Designing a minibinder against a Thioalkalivibrio thioredoxin domain

The target is a thioredoxin domain-containing protein from the bacterium Thioalkalivibrio, and the sequence used here may be just one domain of it. The site is made mostly of loops, with a few residues from helices. All structures and binding outcomes below are computed predictions, and none comes from an experiment.

The target sequence: MQDSIDEIEDSHAGGPFILKLWSLDCGPCRAELPHWSDLARRFPDLALVLVSVDPYEDRHEVETFLTDHGLDGQERWIFADPFVQRLRVAIDPGWYGELPRTYFYPQGHERQAVSGRLPLDRVERWICLNVATHSGASSPSWNGSPC

The starting binder, 76 residues long: NEFSILMPEEDFPAYLPDLRERLSENFGAPATIEAEKTGPGRYRLTISSEKVRRVYDVEFETENGRSSATFTEIPQ

A model of the two together, with the target as the first chain:
Amino acid sequence: MQDSIDEIEDSHAGGPFILKLWSLDCGPCRAELPHWSDLARRFPDLALVLVSVDPYEDRHEVETFLTDHGLDGQERWIFADPFVQRLRVAIDPGWYGELPRTYFYPQGHERQAVSGRLPLDRVERWICLNVATHSGASSPSWNGSPC
Amino acid sequence: NEFSILMPEEDFPAYLPDLRERLSENFGAPATIEAEKTGPGRYRLTISSEKVRRVYDVEFETENGRSSATFTEIPQ
């Protein structure tokens, strides 16, 4: 079963959000996702969408992994297609299958894609610039973010 | 930098020409790729052009009939 990235993009109405492609078979993905769990807890206004490219029959293992790492509260999808070229066209023709793959969707602007593990301080800066200023926190001394 | 491609080891020779083409476009110059097997399921990949040289360690893993290659860039 193949889900459209268009549906995800439409439901987030032009951003801001982060979409992360990953797989159980991707060692670097498994190594970084616990750190993304920490980020999601520290920035509760961050919209983080996790998209597994695992076969659909592995969906319970995917859920178990995400639950074990505290990511079961995030929006989650499985884009399972045994024909990788069809999956690439549906998601991003410029993606050659590298995992993890991260898409940053700023509000009202073109998404930016990065392949491979990311330095988390760079991600925190993006969140501060694009999400934390939109959180609506009104306290002058503390707006709910360490930005 | 570190990333994975979900592919079996037997597909690696066919993957390399696609990678070379993509890297040549990104570099703006023709790229060469040399792959040397360094052990069971392990390779050293040297990517070069007149402007750039990058080296990766590549390690294949297979579990339940599914395989992946993890590329780890070696700093120069």

In the starting model, the binder's first strand lies against the target, making backbone hydrogen bonds to target Leu99 and Arg117. Its fifth strand meets target Asp25, Pro28 and Asp58, and its first helix reaches target Tyr96 and Glu98. Each step mutates the parent sequence, meaning the best design so far, and is compared with it. Mutations always refer to the binder.

What does Arg22Val + Thr70Trp do to binding strength? Binder Arg22, in the first helix, packs against target Tyr96 and forms a salt bridge with Glu98, while binder Thr70, on the fifth strand, rests on target Pro28. Predicted binding strength falls, so the parent sequence stays. Val22 still touches Tyr96 but has no charge to offer Glu98, and Trp70 covers target Gly27 as well as Pro28. The lost salt bridge or the bulky tryptophan could be responsible, and this pair cannot tell us which.

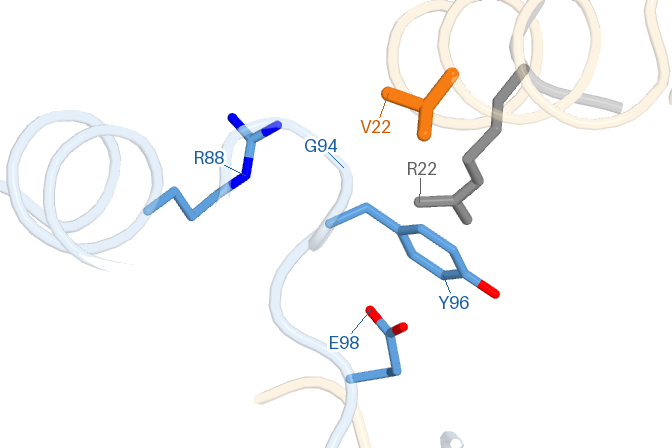
Arg22Val near target Tyr96 and Glu98, with the old side chain in gray, the new one in orange and target residues in blue. Each close-up shows one of several predicted models, with close polar atoms joined by dashes; only those that persist from model to model count as bonds in the text.

Does Glu2Arg + Leu6Ile loosen the binder's hold? On the first strand, Glu2 touches target Pro28 and meets target Arg117 through a salt bridge and a backbone hydrogen bond. Binder Leu6 packs against target Asp25 and Leu99. Yes, the predicted hold is far weaker, and the pair is dropped. The model cannot place this binder reliably, so there are no new contacts to read. An arginine facing Arg117 would plausibly be repelled, though isoleucine's different branching may also matter.

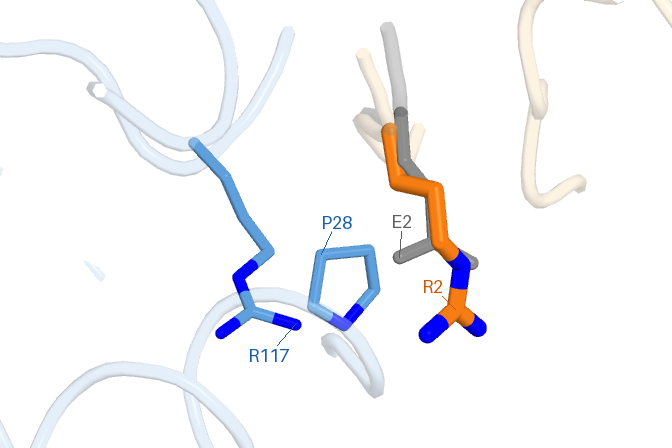
Glu2Arg with target Pro28 and Arg117.

Is Glu63Arg a gain, a loss or neutral? Binder Glu63 sits on the fourth strand and makes no lasting contact with the target. It is a predicted gain, and the variant becomes the parent sequence. Arg63 packs against target Leu24 and forms salt bridges with target Asp25 and Glu61. The binder's own Glu61 also pairs with target Arg30. A long, positive side chain seems to suit this acidic patch well enough to outweigh sitting near the like charge of Arg30.

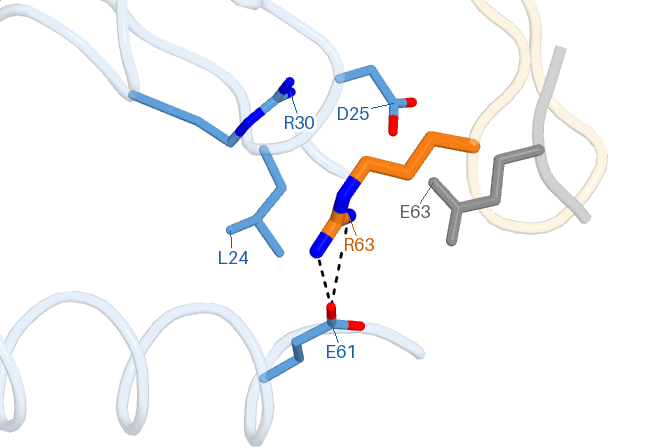
Glu63Arg among target Leu24, Asp25, Arg30 and Glu61.

Does Ser49Thr improve the fit to the target? Binder Ser49 is on the third strand, with no steady target contact. No, predicted binding is about the same, and the serine stays. Thr49 does not engage the target either, so its extra methyl group probably has nothing there to act on.

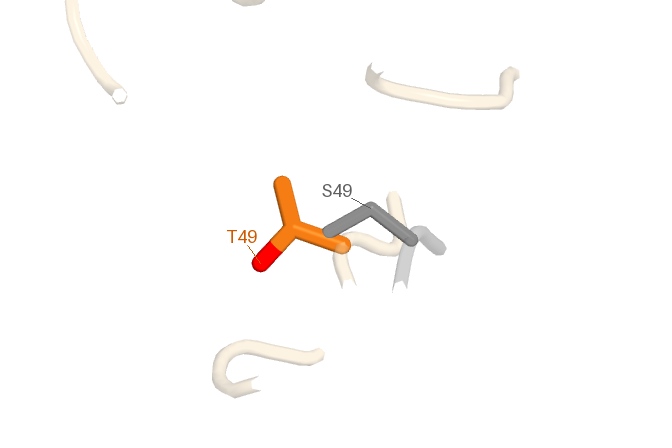
Ser49Thr, with no target residue close enough to draw.

How does Asn64Arg rank against the parent sequence? Binder Asn64, in a loop, hydrogen-bonds to target Glu61. The two are about level in predicted binding, so the mutation is not kept. Arg64 makes a salt bridge with that glutamate, but its neighbors adjust. Binder Arg63 trades its packing on target Leu24 for a hydrogen bond to that residue's backbone, and binder Arg66 stops packing on target Asp25. The gains and losses may simply cancel.

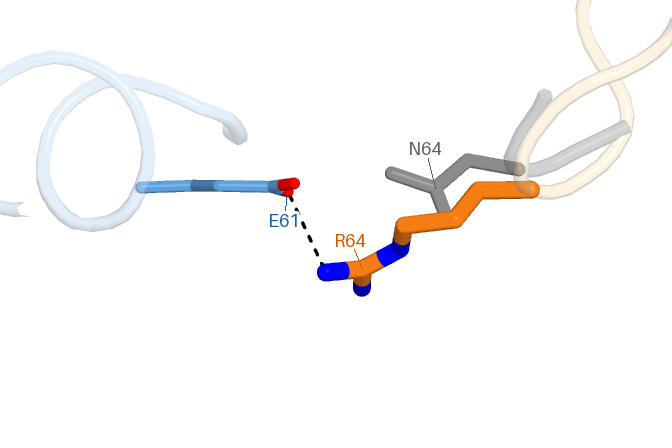
Asn64Arg beside target Glu61.

Is Glu2Ser + Leu6Asn likely to harm binding? Binder Glu2 lies against target Pro28 and Arg117, pairing with the arginine's charge, and binder Leu6 sits on target Asp25 and Leu99. Yes, it is predicted to be harmful, and the parent sequence stands. Ser2 keeps the Pro28 contact and the backbone bond to Arg117 but loses the salt bridge, while Asn6 has no steady contact. Backbone pairing apparently cannot make up for what these side chains supplied together.

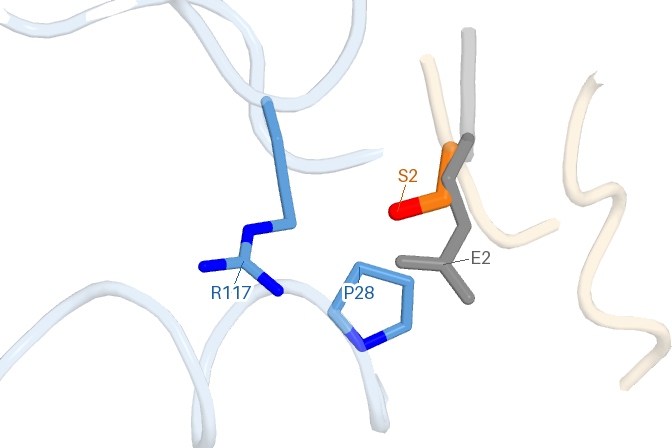
Glu2Ser next to target Pro28 and Arg117.

What is the effect of Asn1Ser + Arg66Phe? Binder Asn1 only brushes target Ser115, Gly116 and Arg117. Binder Arg66, on the fifth strand, packs against target Asp25 and Pro55 and forms salt bridges with Asp25 and Asp58. Predicted binding strength drops sharply, and neither mutation is kept. Ser1 loses touch with the target, and Phe66 retains only Pro55. An uncharged ring cannot pair with aspartates, which makes it the likelier cause, although this step does not isolate it.

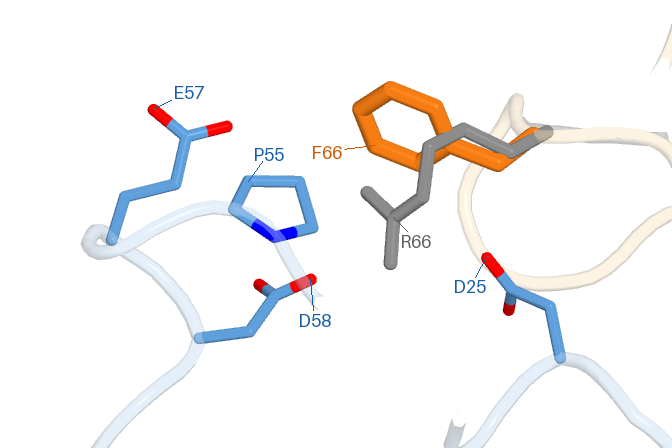
Arg66Phe facing target Asp25, Pro55 and Asp58.

Does Arg63Asp weaken the grip on the target? Binder Arg63 rests on target Leu24 and bridges to target Asp25 and Glu61. Yes, the modelled grip is weaker, so the arginine remains. Asp63 makes no lasting contact, and binder Arg66 slips off target Pro55. Like the original glutamate, aspartate presumably has the wrong charge for this patch, and it has even less reach.

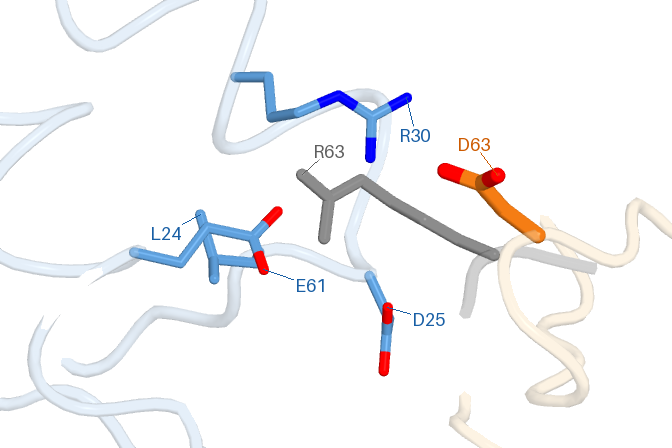
Arg63Asp with target Leu24, Asp25, Arg30 and Glu61.

Should Leu6Gln + Arg63Lys count as a gain, a loss or neutral? Binder Leu6 packs on target Asp25 and Leu99, and binder Arg63 touches target Leu24 while pairing with target Asp25 and Glu61. It is a large predicted loss and is set aside. Gln6 merely grazes Asp25. Lys63 lies against target Asp25 and the like-charged Arg30 without forming salt bridges, and binder Glu61 loses its link to Arg30. Lysine may be a poor substitute for arginine's broad, forked tip, but the simultaneous loss of leucine leaves that open.

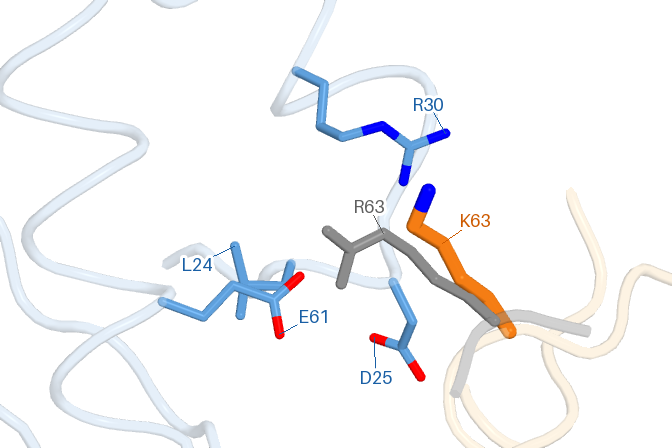
Arg63Lys near target Leu24, Asp25, Arg30 and Glu61.

Does Ser68Tyr make the surfaces more complementary? Binder Ser68, on the fifth strand, hydrogen-bonds to the backbone of target Asp25. No, predicted binding is much worse, and the serine is retained. No dependable bound arrangement emerges, so any explanation is tentative. A serine that reaches the target's backbone is already very close to it, and there may be no room for an aromatic ring.

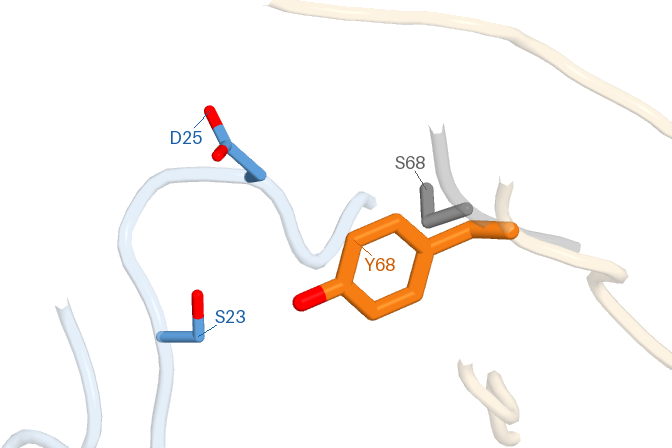
Ser68Tyr beside target Ser23 and Asp25.

Where does Ser4Ala + Pro17Ala stand relative to the parent sequence? Binder Ser4, on the first strand, packs against target Cys26 and shares a backbone hydrogen bond with Leu99. Binder Pro17, in the first helix, has no steady target contact. The variant ranks higher in predicted binding and becomes the new parent sequence. Ala4 keeps the serine's contacts and adds target Pro28, suggesting that a small nonpolar group suits this spot. Ala17 still makes no contact, but replacing proline could steady the helix, so either mutation may contribute.

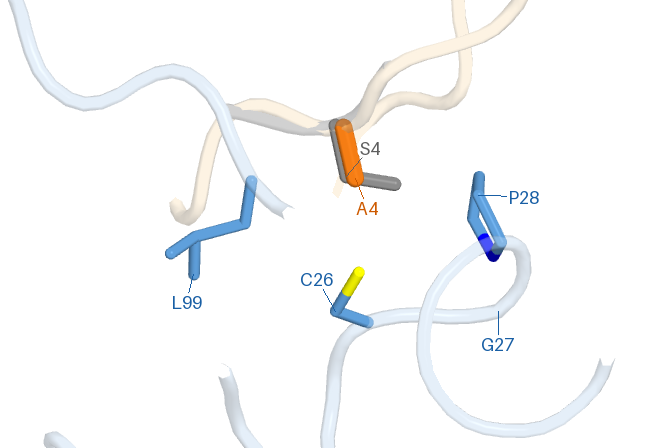
Ser4Ala among target Cys26, Gly27, Pro28 and Leu99.

Would Leu6Val + Arg63Glu be expected to hurt binding? Binder Leu6 sits against target Asp25 and Leu99, and binder Arg63 engages target Leu24, Asp25 and Glu61. Yes, the predicted harm is large, and the pair is discarded. Val6 only skims target Ser23, Asp25 and Leu99, Glu63 has no steady contact, and binder Glu61 no longer pairs with target Arg30. New contacts from binder Tyr15 and Leu19 to target Tyr96, and binder Asp18 to target Arg88, evidently do not compensate for the shorter side chain and reversed charge.

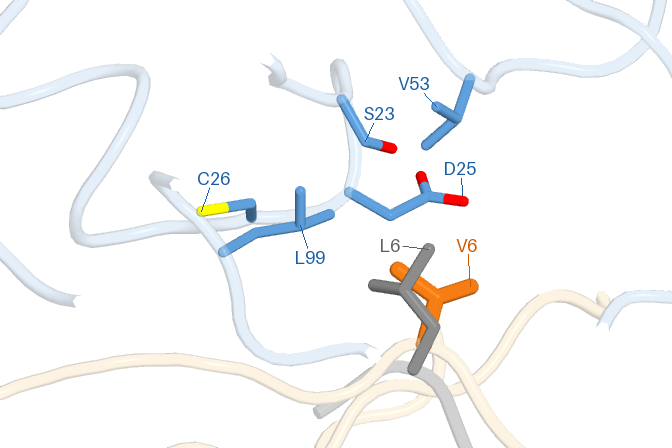
Leu6Val with target Ser23, Asp25, Val53 and Leu99.

How does Arg66Gln affect binding strength? Binder Arg66 packs on target Asp25 and Pro55 and pairs its charge with Asp25 and Asp58. Computed binding strength decreases, so the parent sequence is unchanged. Gln66 still touches Asp25 but loses Pro55 and the salt bridges. Neither polar glutamine nor the earlier phenylalanine reproduces arginine's contacts, which points to a need for positive charge and reach.

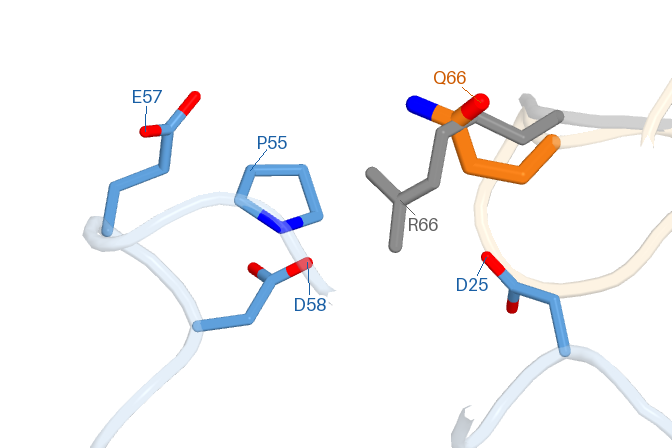
Arg66Gln near target Asp25, Pro55 and Asp58.

Does Leu6Ala reduce the hold on the target? Binder Leu6 packs against target Asp25 and Leu99, and this time it changes alone. Yes, the predicted hold is reduced, and leucine stays. Ala6 makes no lasting contact, probably because it is too short. The earlier paired mutations are consistent with a need for leucine's particular length, shape and nonpolar surface.

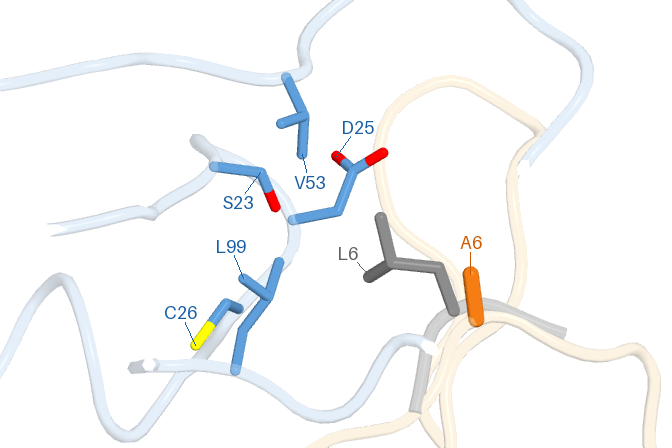
Leu6Ala with target Ser23, Asp25, Val53 and Leu99.

Is Ala4Ser + Arg63Glu a gain, a loss or neutral? Binder Ala4 touches target Cys26 and Pro28 and bonds to Leu99 through its backbone, while binder Arg63 meets target Leu24, Asp25 and Glu61. It is a predicted loss and is not carried forward. Ser4 gives up Pro28, Glu63 disengages, and the salt bridge from binder Glu61 to target Arg30 disappears. Both positions are back to their starting residues. The earlier single mutations implicate position 63, but the share belonging to position 4 remains unknown.

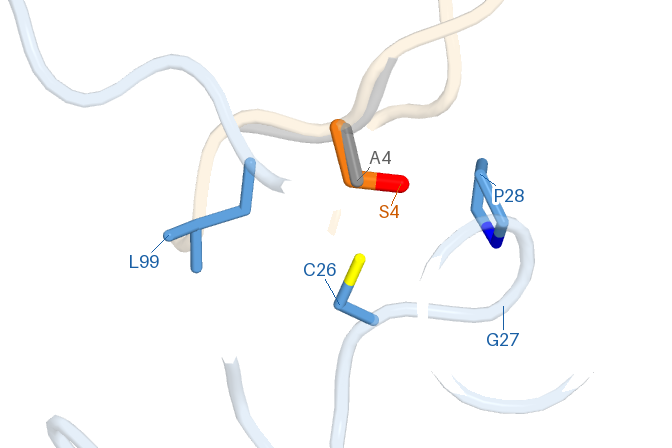
Ala4Ser beside target Cys26, Pro28 and Leu99.

Does Arg22Tyr give a better fit at the interface? In the current parent sequence, binder Arg22 packs against target Tyr96, without the Glu98 salt bridge seen at the start. No, predicted binding worsens, and the arginine is kept. Tyr22 also packs against Tyr96, and binder Tyr15, Asp18 and Leu19 gain contacts with that same target residue. These contacts do not explain the decline.

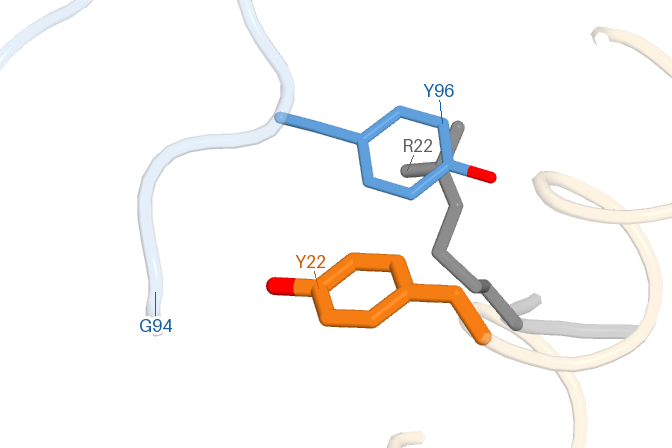
Arg22Tyr near target Gly94 and Tyr96.

The best design overall carries Ser4Ala + Pro17Ala + Glu63Arg. Its predicted binding is far better than that of the starting binder, and its interface is modelled with confidence.

The final sequence: NEFAILMPEEDFPAYLADLRERLSENFGAPATIEAEKTGPGRYRLTISSEKVRRVYDVEFETRNGRSSATFTEIPQ

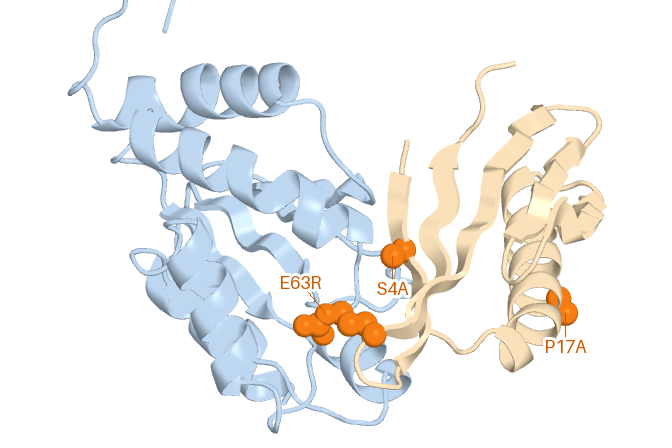
The whole final complex, with the target in pale blue, the binder in pale orange and side chains that differ from the start as orange spheres.

For this target, the predictions favor long, positive side chains facing the acidic surface around Asp25. Binder Arg63 pairs with target Asp25 and Glu61, and binder Arg66 with target Asp25 and Asp58. Acidic residues at 63 and uncharged ones at 66 fare worse, while another arginine at 64 brings no clear benefit. The target's positive residues are met by acids, with binder Glu2 at Arg117 and binder Glu61 at Arg30, though neither is tested alone.

Along the binder's first strand, the predictions favor backbone pairing with target Leu99 and Arg117, supported by leucine at position 6 rather than anything shorter or more polar. Alanine at 4 fits against target Cys26 and Pro28, although its benefit is seen only together with Ala17. Serine at binder position 68, bonded to the target's backbone, is much preferred to bulky tyrosine, and arginine remains the best residue tried at 22. The changes to avoid are those that give up the charge pairs or the leucine's packing, or that crowd the close approach to target Asp25.